Client: The target is a STAS/SEC14 domain-containing protein from Hymenobacter.

Target sequence: MMVTSVAIPVGSFKNEAAHLSIHPAGFLHLTWLPGSASGAATRAVFEYILHALHALGYSKVLSDQRQMVPPSNEDTAWYVLDWLPRAAEQGYRYGALVSANHLFARLALHSISQQAMRQSTLVYQHFDREDVAIDWLLAQQ

Starting nanobody, numbered sequentially along the chain: QVQLQESGGGLVQAGGSLRLSCAASGSIESIFIAGWYRQAPGKQREFVAISYEGDTYYAGSVKGRFTISRDNAKNTVYLQMNSLEPEDTAVYYCNVDTIVHEYWGQGTQVTVSA

Predicted complex (target, then binder):
């Protein structure tokens, strides 16, 4: 029996939760979609982010959260307690966040980003405009 | 104005235990994320433990020895510290995030003698 490992291609990714592309300037470009995605779809996005950052040696993500609704309690717990520690350990360093339009989503996501910075060396910054977010992200060392 | 107040710190011999409590001076919003941090002399404040919806995460240096818990009805956060070591000596701070506000306590000294 032949056992082969098939490398997962590093490129764009999409599902019902988000679209992700590789930006030629050296960051991942993530756009969250409107509506409530399943927890599995959301977590698949985050796991792909780790795969892509590792495979490319990238440390930067732009996350467009404008269409997000408030995350579920279960997804928040998983993100803060499981994913985030792994991401920081793997060299994820800078996140530029284009703020959610939904008020409570914006407040909750802001709190989550502040918690990430309290528990790790990650740097998050919130922006109202994507072009400003990109300029900031490209300036990070 | 609402403030957090830590209590339960003090001097203890290595191998001993302490339980820290953190309570609000008045009404606060529902707790979103709660945590404990510490700062030893000459060092930066460091993460110790966090709690969200009953789930927890710990710094590697304290995992298995410390337990964070909270009583949402009383808006009180606890840190049970067992098998204390001299390296645990620090001022311990609680932190509570309610989405609307973030609160920090004033700190309580924990000193672990050899």

Consultant: All structures and effects of sequence changes here are computed predictions, not measurements.

Client: Were the binder to carry Ile50 to Pro and Tyr52 to Thr, how would it fare against the starting baseline?

Consultant: Likely far worse. In CDR2, Ile50 rests against target Leu81, while Tyr52 hydrogen-bonds to target Asn73 and covers Thr76 and Ala77. The mutant has no reliable placement. Proline may distort the strand and threonine lacks the ring's reach, but their effects are inseparable.

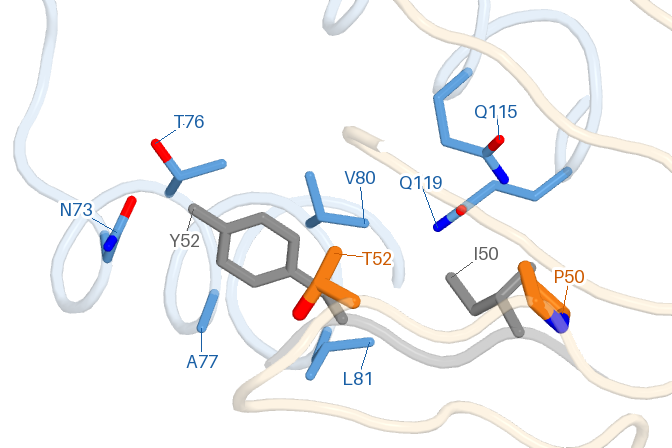
Ile50 to Pro and Tyr52 to Thr overlaid on the baseline pose, old side chains gray and new orange, with target residues including Asn73 and Leu81 blue. Throughout, dashed lines are the polar contacts of just the one model drawn; the discussion ignores those that don't recur across predictions.

Client: Say whether Ile33 to Trp with Ile99 to Arg hurts or helps.

Consultant: It is predicted to hurt badly. Binder Ile33, in CDR1, touches target Gln115; Ile99, in CDR3, lies against target Phe104, Leu107 and Ala108. No dependable complex emerges, perhaps because arginine brings charge to that greasy patch or tryptophan is too bulky.

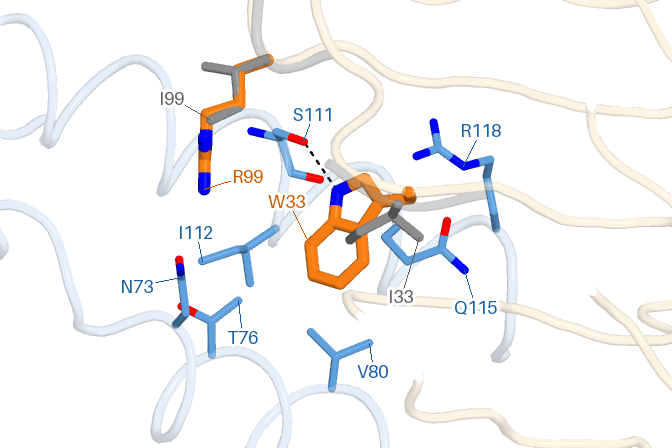
Ile33 to Trp and Ile99 to Arg, with target Ser111, Ile112 and Gln115.

Client: Can you tell me whether Ile50 to Val with Tyr52 to Lys improves or worsens binding?

Consultant: It greatly worsens predicted binding, leaving the new contacts uncertain. Valine shortens the side chain facing target Leu81, and flexible lysine may substitute poorly for a ring lying along target Asn73, Thr76 and Ala77.

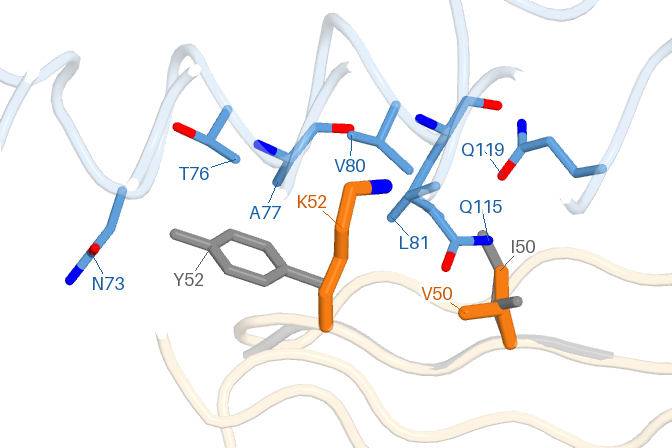
Ile50 to Val and Tyr52 to Lys overlaid on the baseline pose, near target Asn73 and Leu81.

Client: Tell me plainly whether Tyr57 to Asn helps or harms.

Consultant: It is expected to do great harm. This CDR2 tyrosine covers target Leu81 and Pro85, and the mutant finds no convincing fit. A small polar amide probably suits that nonpolar surface poorly.

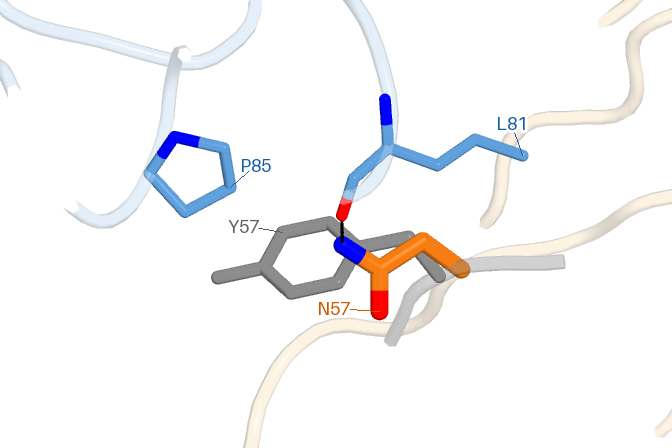
Tyr57 to Asn beside target Leu81 and Pro85.

Client: How would the binder fare with Tyr52 to Phe and Asn95 to Phe?

Consultant: Likely far worse, with no trustworthy placement. The swaps remove the hydroxyl available to bond with target Asn73 and the CDR3 amide that bonds with target Arg118. Either loss could matter, as could the added bulk at 95.

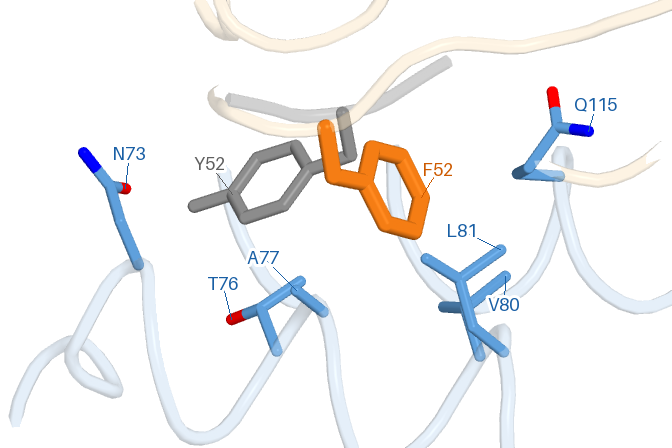
Tyr52 to Phe with target Asn73, Thr76 and Ala77.

Client: Does Glu102 to Asp hurt or help?

Consultant: It hurts, by prediction. Glu102, in CDR3, forms a salt bridge with target Arg118. Aspartate keeps the charge but is one carbon shorter, so reach may matter, although the mutant's geometry is unresolved.

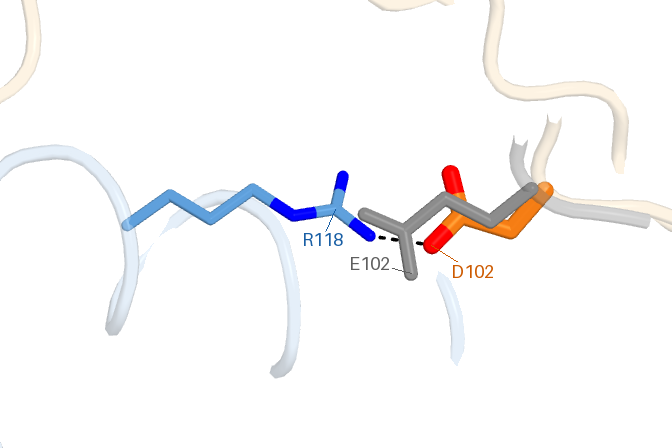
Glu102 to Asp beside target Arg118.

Client: Does Asp55 to Asn improve or worsen binding?

Consultant: It worsens modelled binding. Asp55, in CDR2, leans on target Leu81 without a salt bridge, and the mutant cannot be placed reliably. The contacts do not explain this loss.

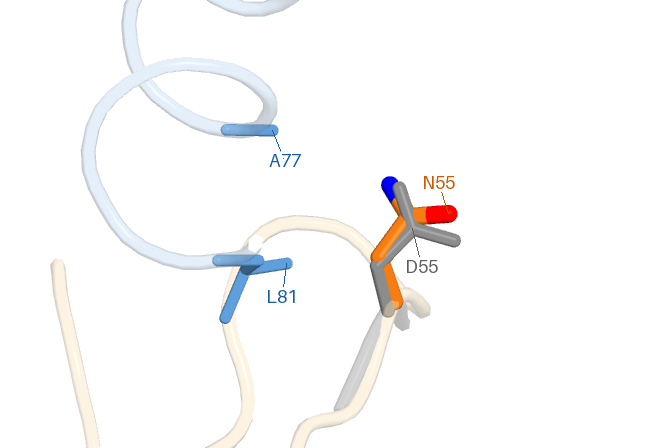
Asp55 to Asn with target Ala77 and Leu81.

Client: Plainly, does Ile33 to Val with Asp55 to Gly help or harm?

Consultant: It harms predicted binding severely, and no clear arrangement emerges. Both swaps trim side chains that touch the target, at Gln115 and Leu81 respectively. Glycine may also loosen CDR2.

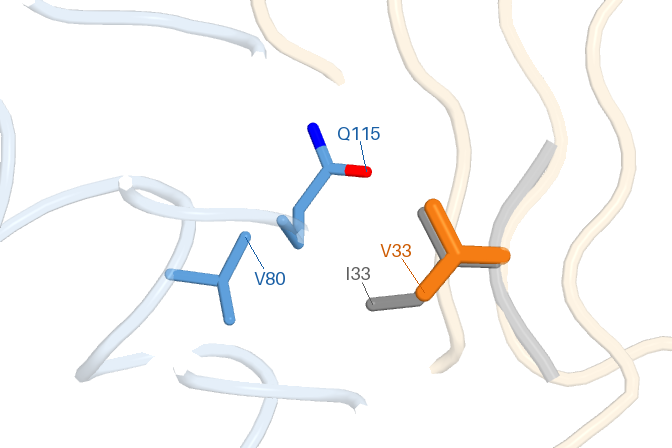
Ile33 to Val overlaid on the baseline pose, near target Val80 and Gln115.

Client: Were the binder to carry Tyr57 to His and Asp97 to Tyr, how would it fare?

Consultant: Likely far worse. Asp97, in CDR3, hydrogen-bonds to target Ser111 and pairs with the charge of Arg118. The new contacts are uncertain, but tyrosine cannot supply that salt bridge, and histidine may cover target Leu81 and Pro85 less well.

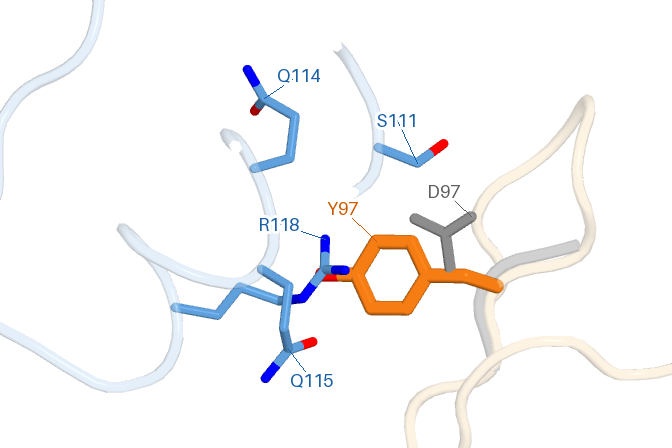
Asp97 to Tyr overlaid on the baseline pose, near target Ser111 and Arg118.

Client: Say whether Ile50 to Met hurts or helps.

Consultant: It is expected to hurt a great deal. The branched side chain against target Leu81 becomes longer and more flexible, and the binder's placement becomes doubtful. Being hydrophobic is apparently not enough here.

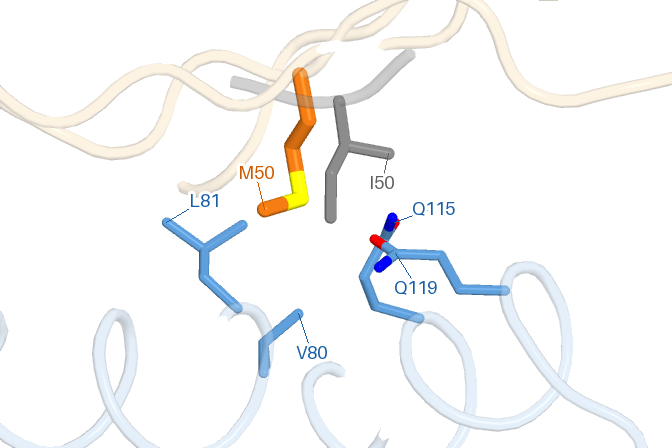
Ile50 to Met among target Val80, Leu81, Gln115 and Gln119.

Client: Does Ile50 to Val with Tyr57 to Leu improve or worsen binding?

Consultant: It improves predicted binding, and this mutant becomes the baseline. Both old side chains rest on target Leu81. Now Val50 only grazes target Leu81, Gln115 and Gln119, while Leu57 keeps the contact with target Pro85. Smaller nonpolar residues may let CDR2 settle better, but neither swap can take the credit alone.

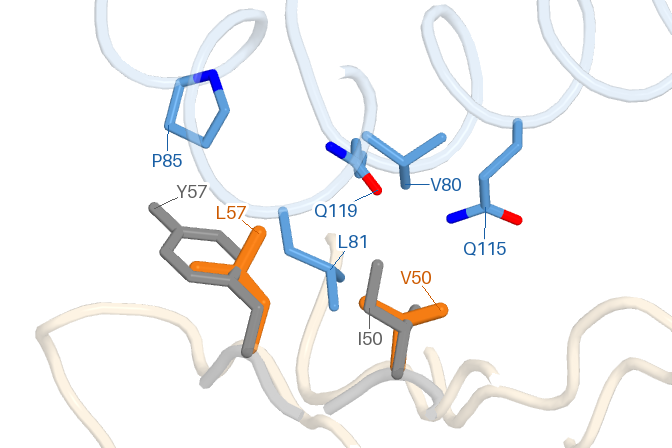
Ile50 to Val and Tyr57 to Leu, with target Leu81, Pro85 and Gln115.

Client: Tell me plainly whether Phe32 to Leu helps or harms.

Consultant: It harms substantially in the prediction. Phe32, in CDR1, sits against target Ser111 and Ile112, and the mutant has no credible docking. Leucine may fit that spot less well than a flat ring.

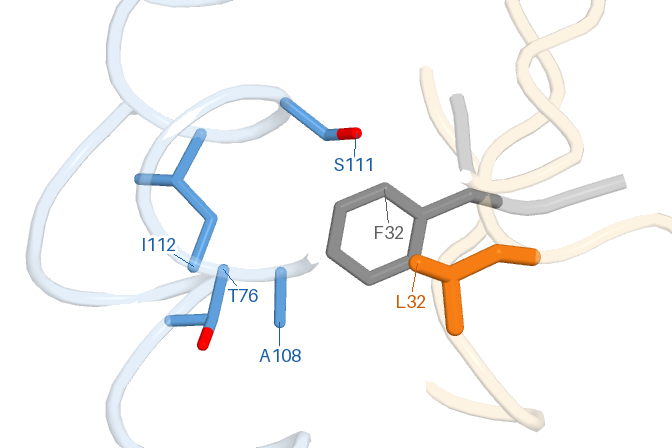
Phe32 to Leu beside target Ser111 and Ile112.

Client: How would Asp55 to Arg fare against the baseline?

Consultant: Likely better, so it is carried forward. Arg55 keeps the contact with target Leu81 and reaches Ala77 too. Binder Glu53 and Asp97 also gain packing against target Asn73 and Ser111, respectively. Since asparagine does worse on the earlier baseline, length or positive charge probably matters more than simply removing the acid.

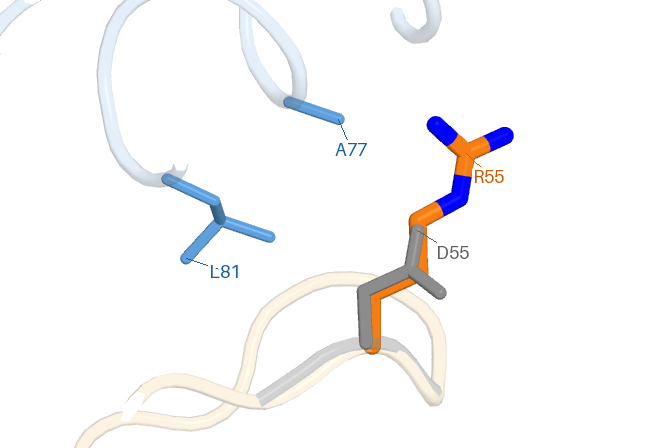
Asp55 to Arg with target Ala77 and Leu81.

Client: Does Ile33 to Phe hurt or help?

Consultant: It is predicted to help greatly, and joins the baseline. Where isoleucine touches only target Gln115, the ring also reaches Val80 and Ile112, plausibly filling a hydrophobic space between helices. Binder Val50 now settles against target Gln115, while Asp97 loses its packing against target Ser111.

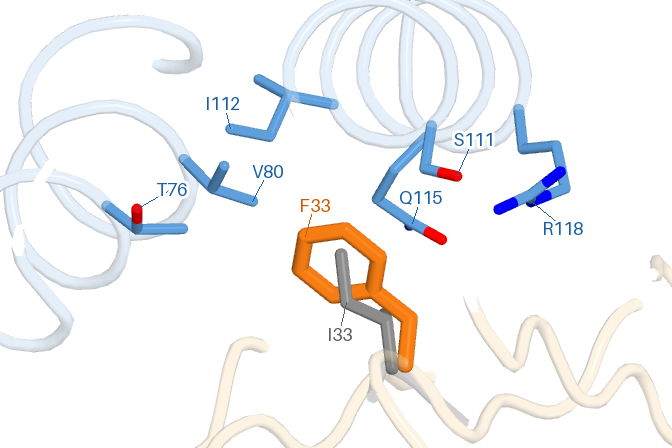
Ile33 to Phe among target Val80, Ile112 and Gln115.

Client: Can you tell me whether Tyr52 to Glu with Ile99 to Tyr improves or worsens binding?

Consultant: It sharply worsens computed binding. Glu52 bonds to the backbone of target Ala77 but gives up Asn73 and Thr76. Tyr99 keeps target Phe104 and Ser111, trades Leu107 for Ala108 and bonds to Asn73. Binder Arg55 also gains a salt bridge with target Asp82. The new polar contacts apparently cannot replace the original fit.

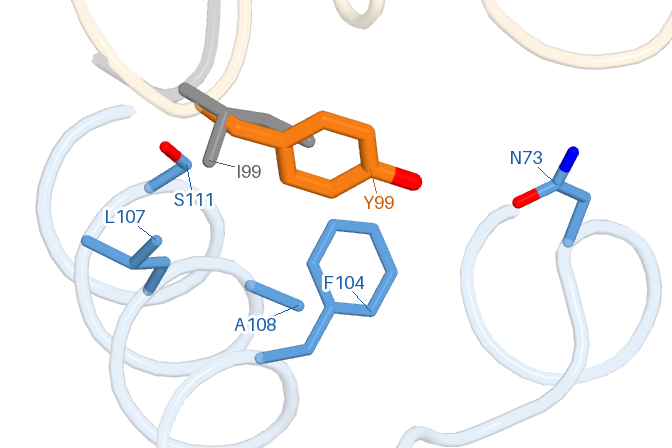
Ile99 to Tyr with target Asn73, Phe104 and Leu107.

Client: Does Phe32 to Asn help or harm?

Consultant: Neither, really: predicted binding is about level, and the baseline keeps Phe32. Asparagine exchanges packing against target Ser111 and Ile112 for a hydrogen bond to Ser111, while binder Ile99 loses its backbone bond to that serine. The new bond may offer compensation that leucine cannot.

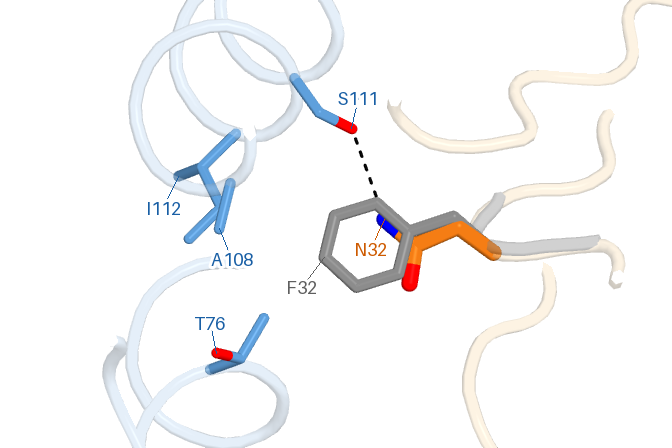
Phe32 to Asn beside target Ser111 and Ile112.

Client: Were the binder to carry Leu57 to Pro, how would it fare?

Consultant: Likely far worse. In this baseline Leu57 spans target Leu81 and Pro85; proline retains only Leu81. Binder Val50 loses target Gln115, and binder Arg55 gains contact with target Leu81 but loses the baseline's salt bridge to Glu74. This suggests that proline shifts CDR2 more widely.

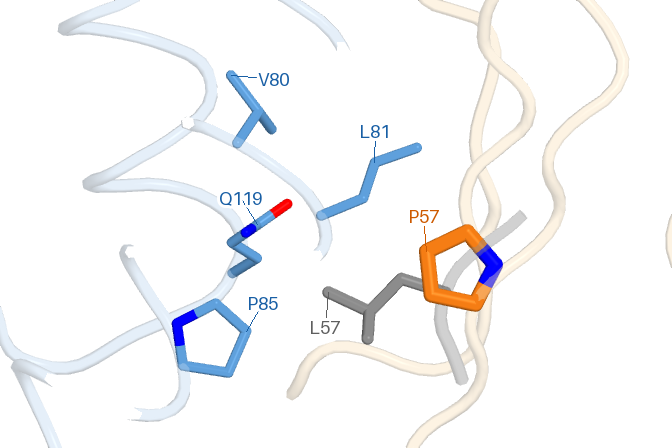
Leu57 to Pro with target Leu81 and Pro85.

Client: Say whether Tyr52 to Lys with Ile99 to Lys hurts or helps.

Consultant: It is expected to hurt badly, with no reliable complex. Charged chains replace the ring along target Asn73, Thr76 and Ala77 and the isoleucine against target Phe104 and Leu107. Burying either charge could be costly.

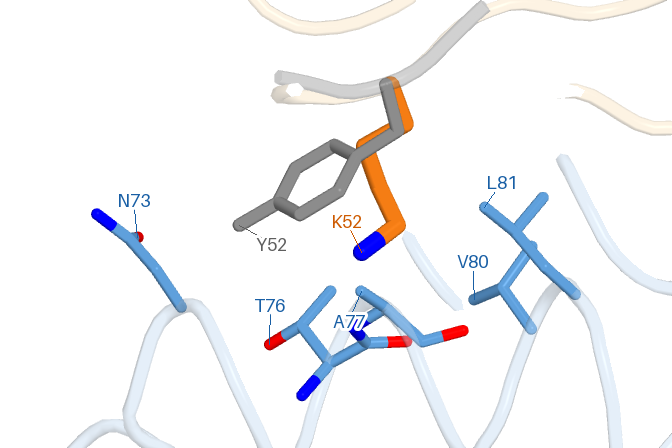
Tyr52 to Lys overlaid on the baseline pose, near target Asn73, Thr76 and Ala77.

Client: Which design comes out best overall?

Consultant: The one combining Ile33 to Phe, Ile50 to Val, Asp55 to Arg and Tyr57 to Leu. It is predicted to bind far better than the start, with a confidently modelled interface.

Its sequence: QVQLQESGGGLVQAGGSLRLSCAASGSIESIFFAGWYRQAPGKQREFVAVSYEGRTLYAGSVKGRFTISRDNAKNTVYLQMNSLEPEDTAVYYCNVDTIVHEYWGQGTQVTVSA

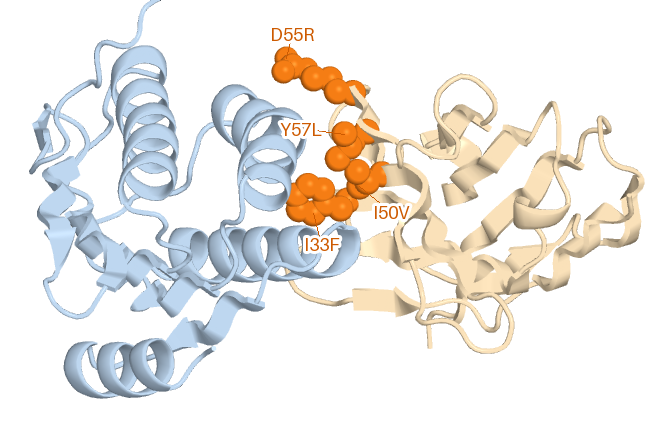
The final complex, target pale blue and binder pale orange, with changed side chains as orange spheres.

Client: What does this target want from a binder?

Consultant: The predictions favor closely fitted nonpolar side chains against its helices: binder Phe33 on target Val80, Ile112 and Gln115, compact Val50 together with Leu57 on target Gln115, Leu81 and Pro85, and Ile99 on target Phe104 and Leu107. Binder position 32 accepts phenylalanine or asparagine beside target Ser111.

Around these, they favor Tyr52 bonding to target Asn73 and the long, positive Arg55 reaching target Glu74. Binder Asn95, Asp97, Glu102 and Trp104 surround target Arg118, while framework Tyr37 and Phe47 meet target Gln115 and Gln119.

They disfavor Leu32, Met50, Asn55, Asn57, Pro57 and Asp102 in the binder. Mutants replacing Tyr52, Asn95, Asp97 or Ile99 also fare poorly, though always with two swaps at once, so the case for keeping each is less direct.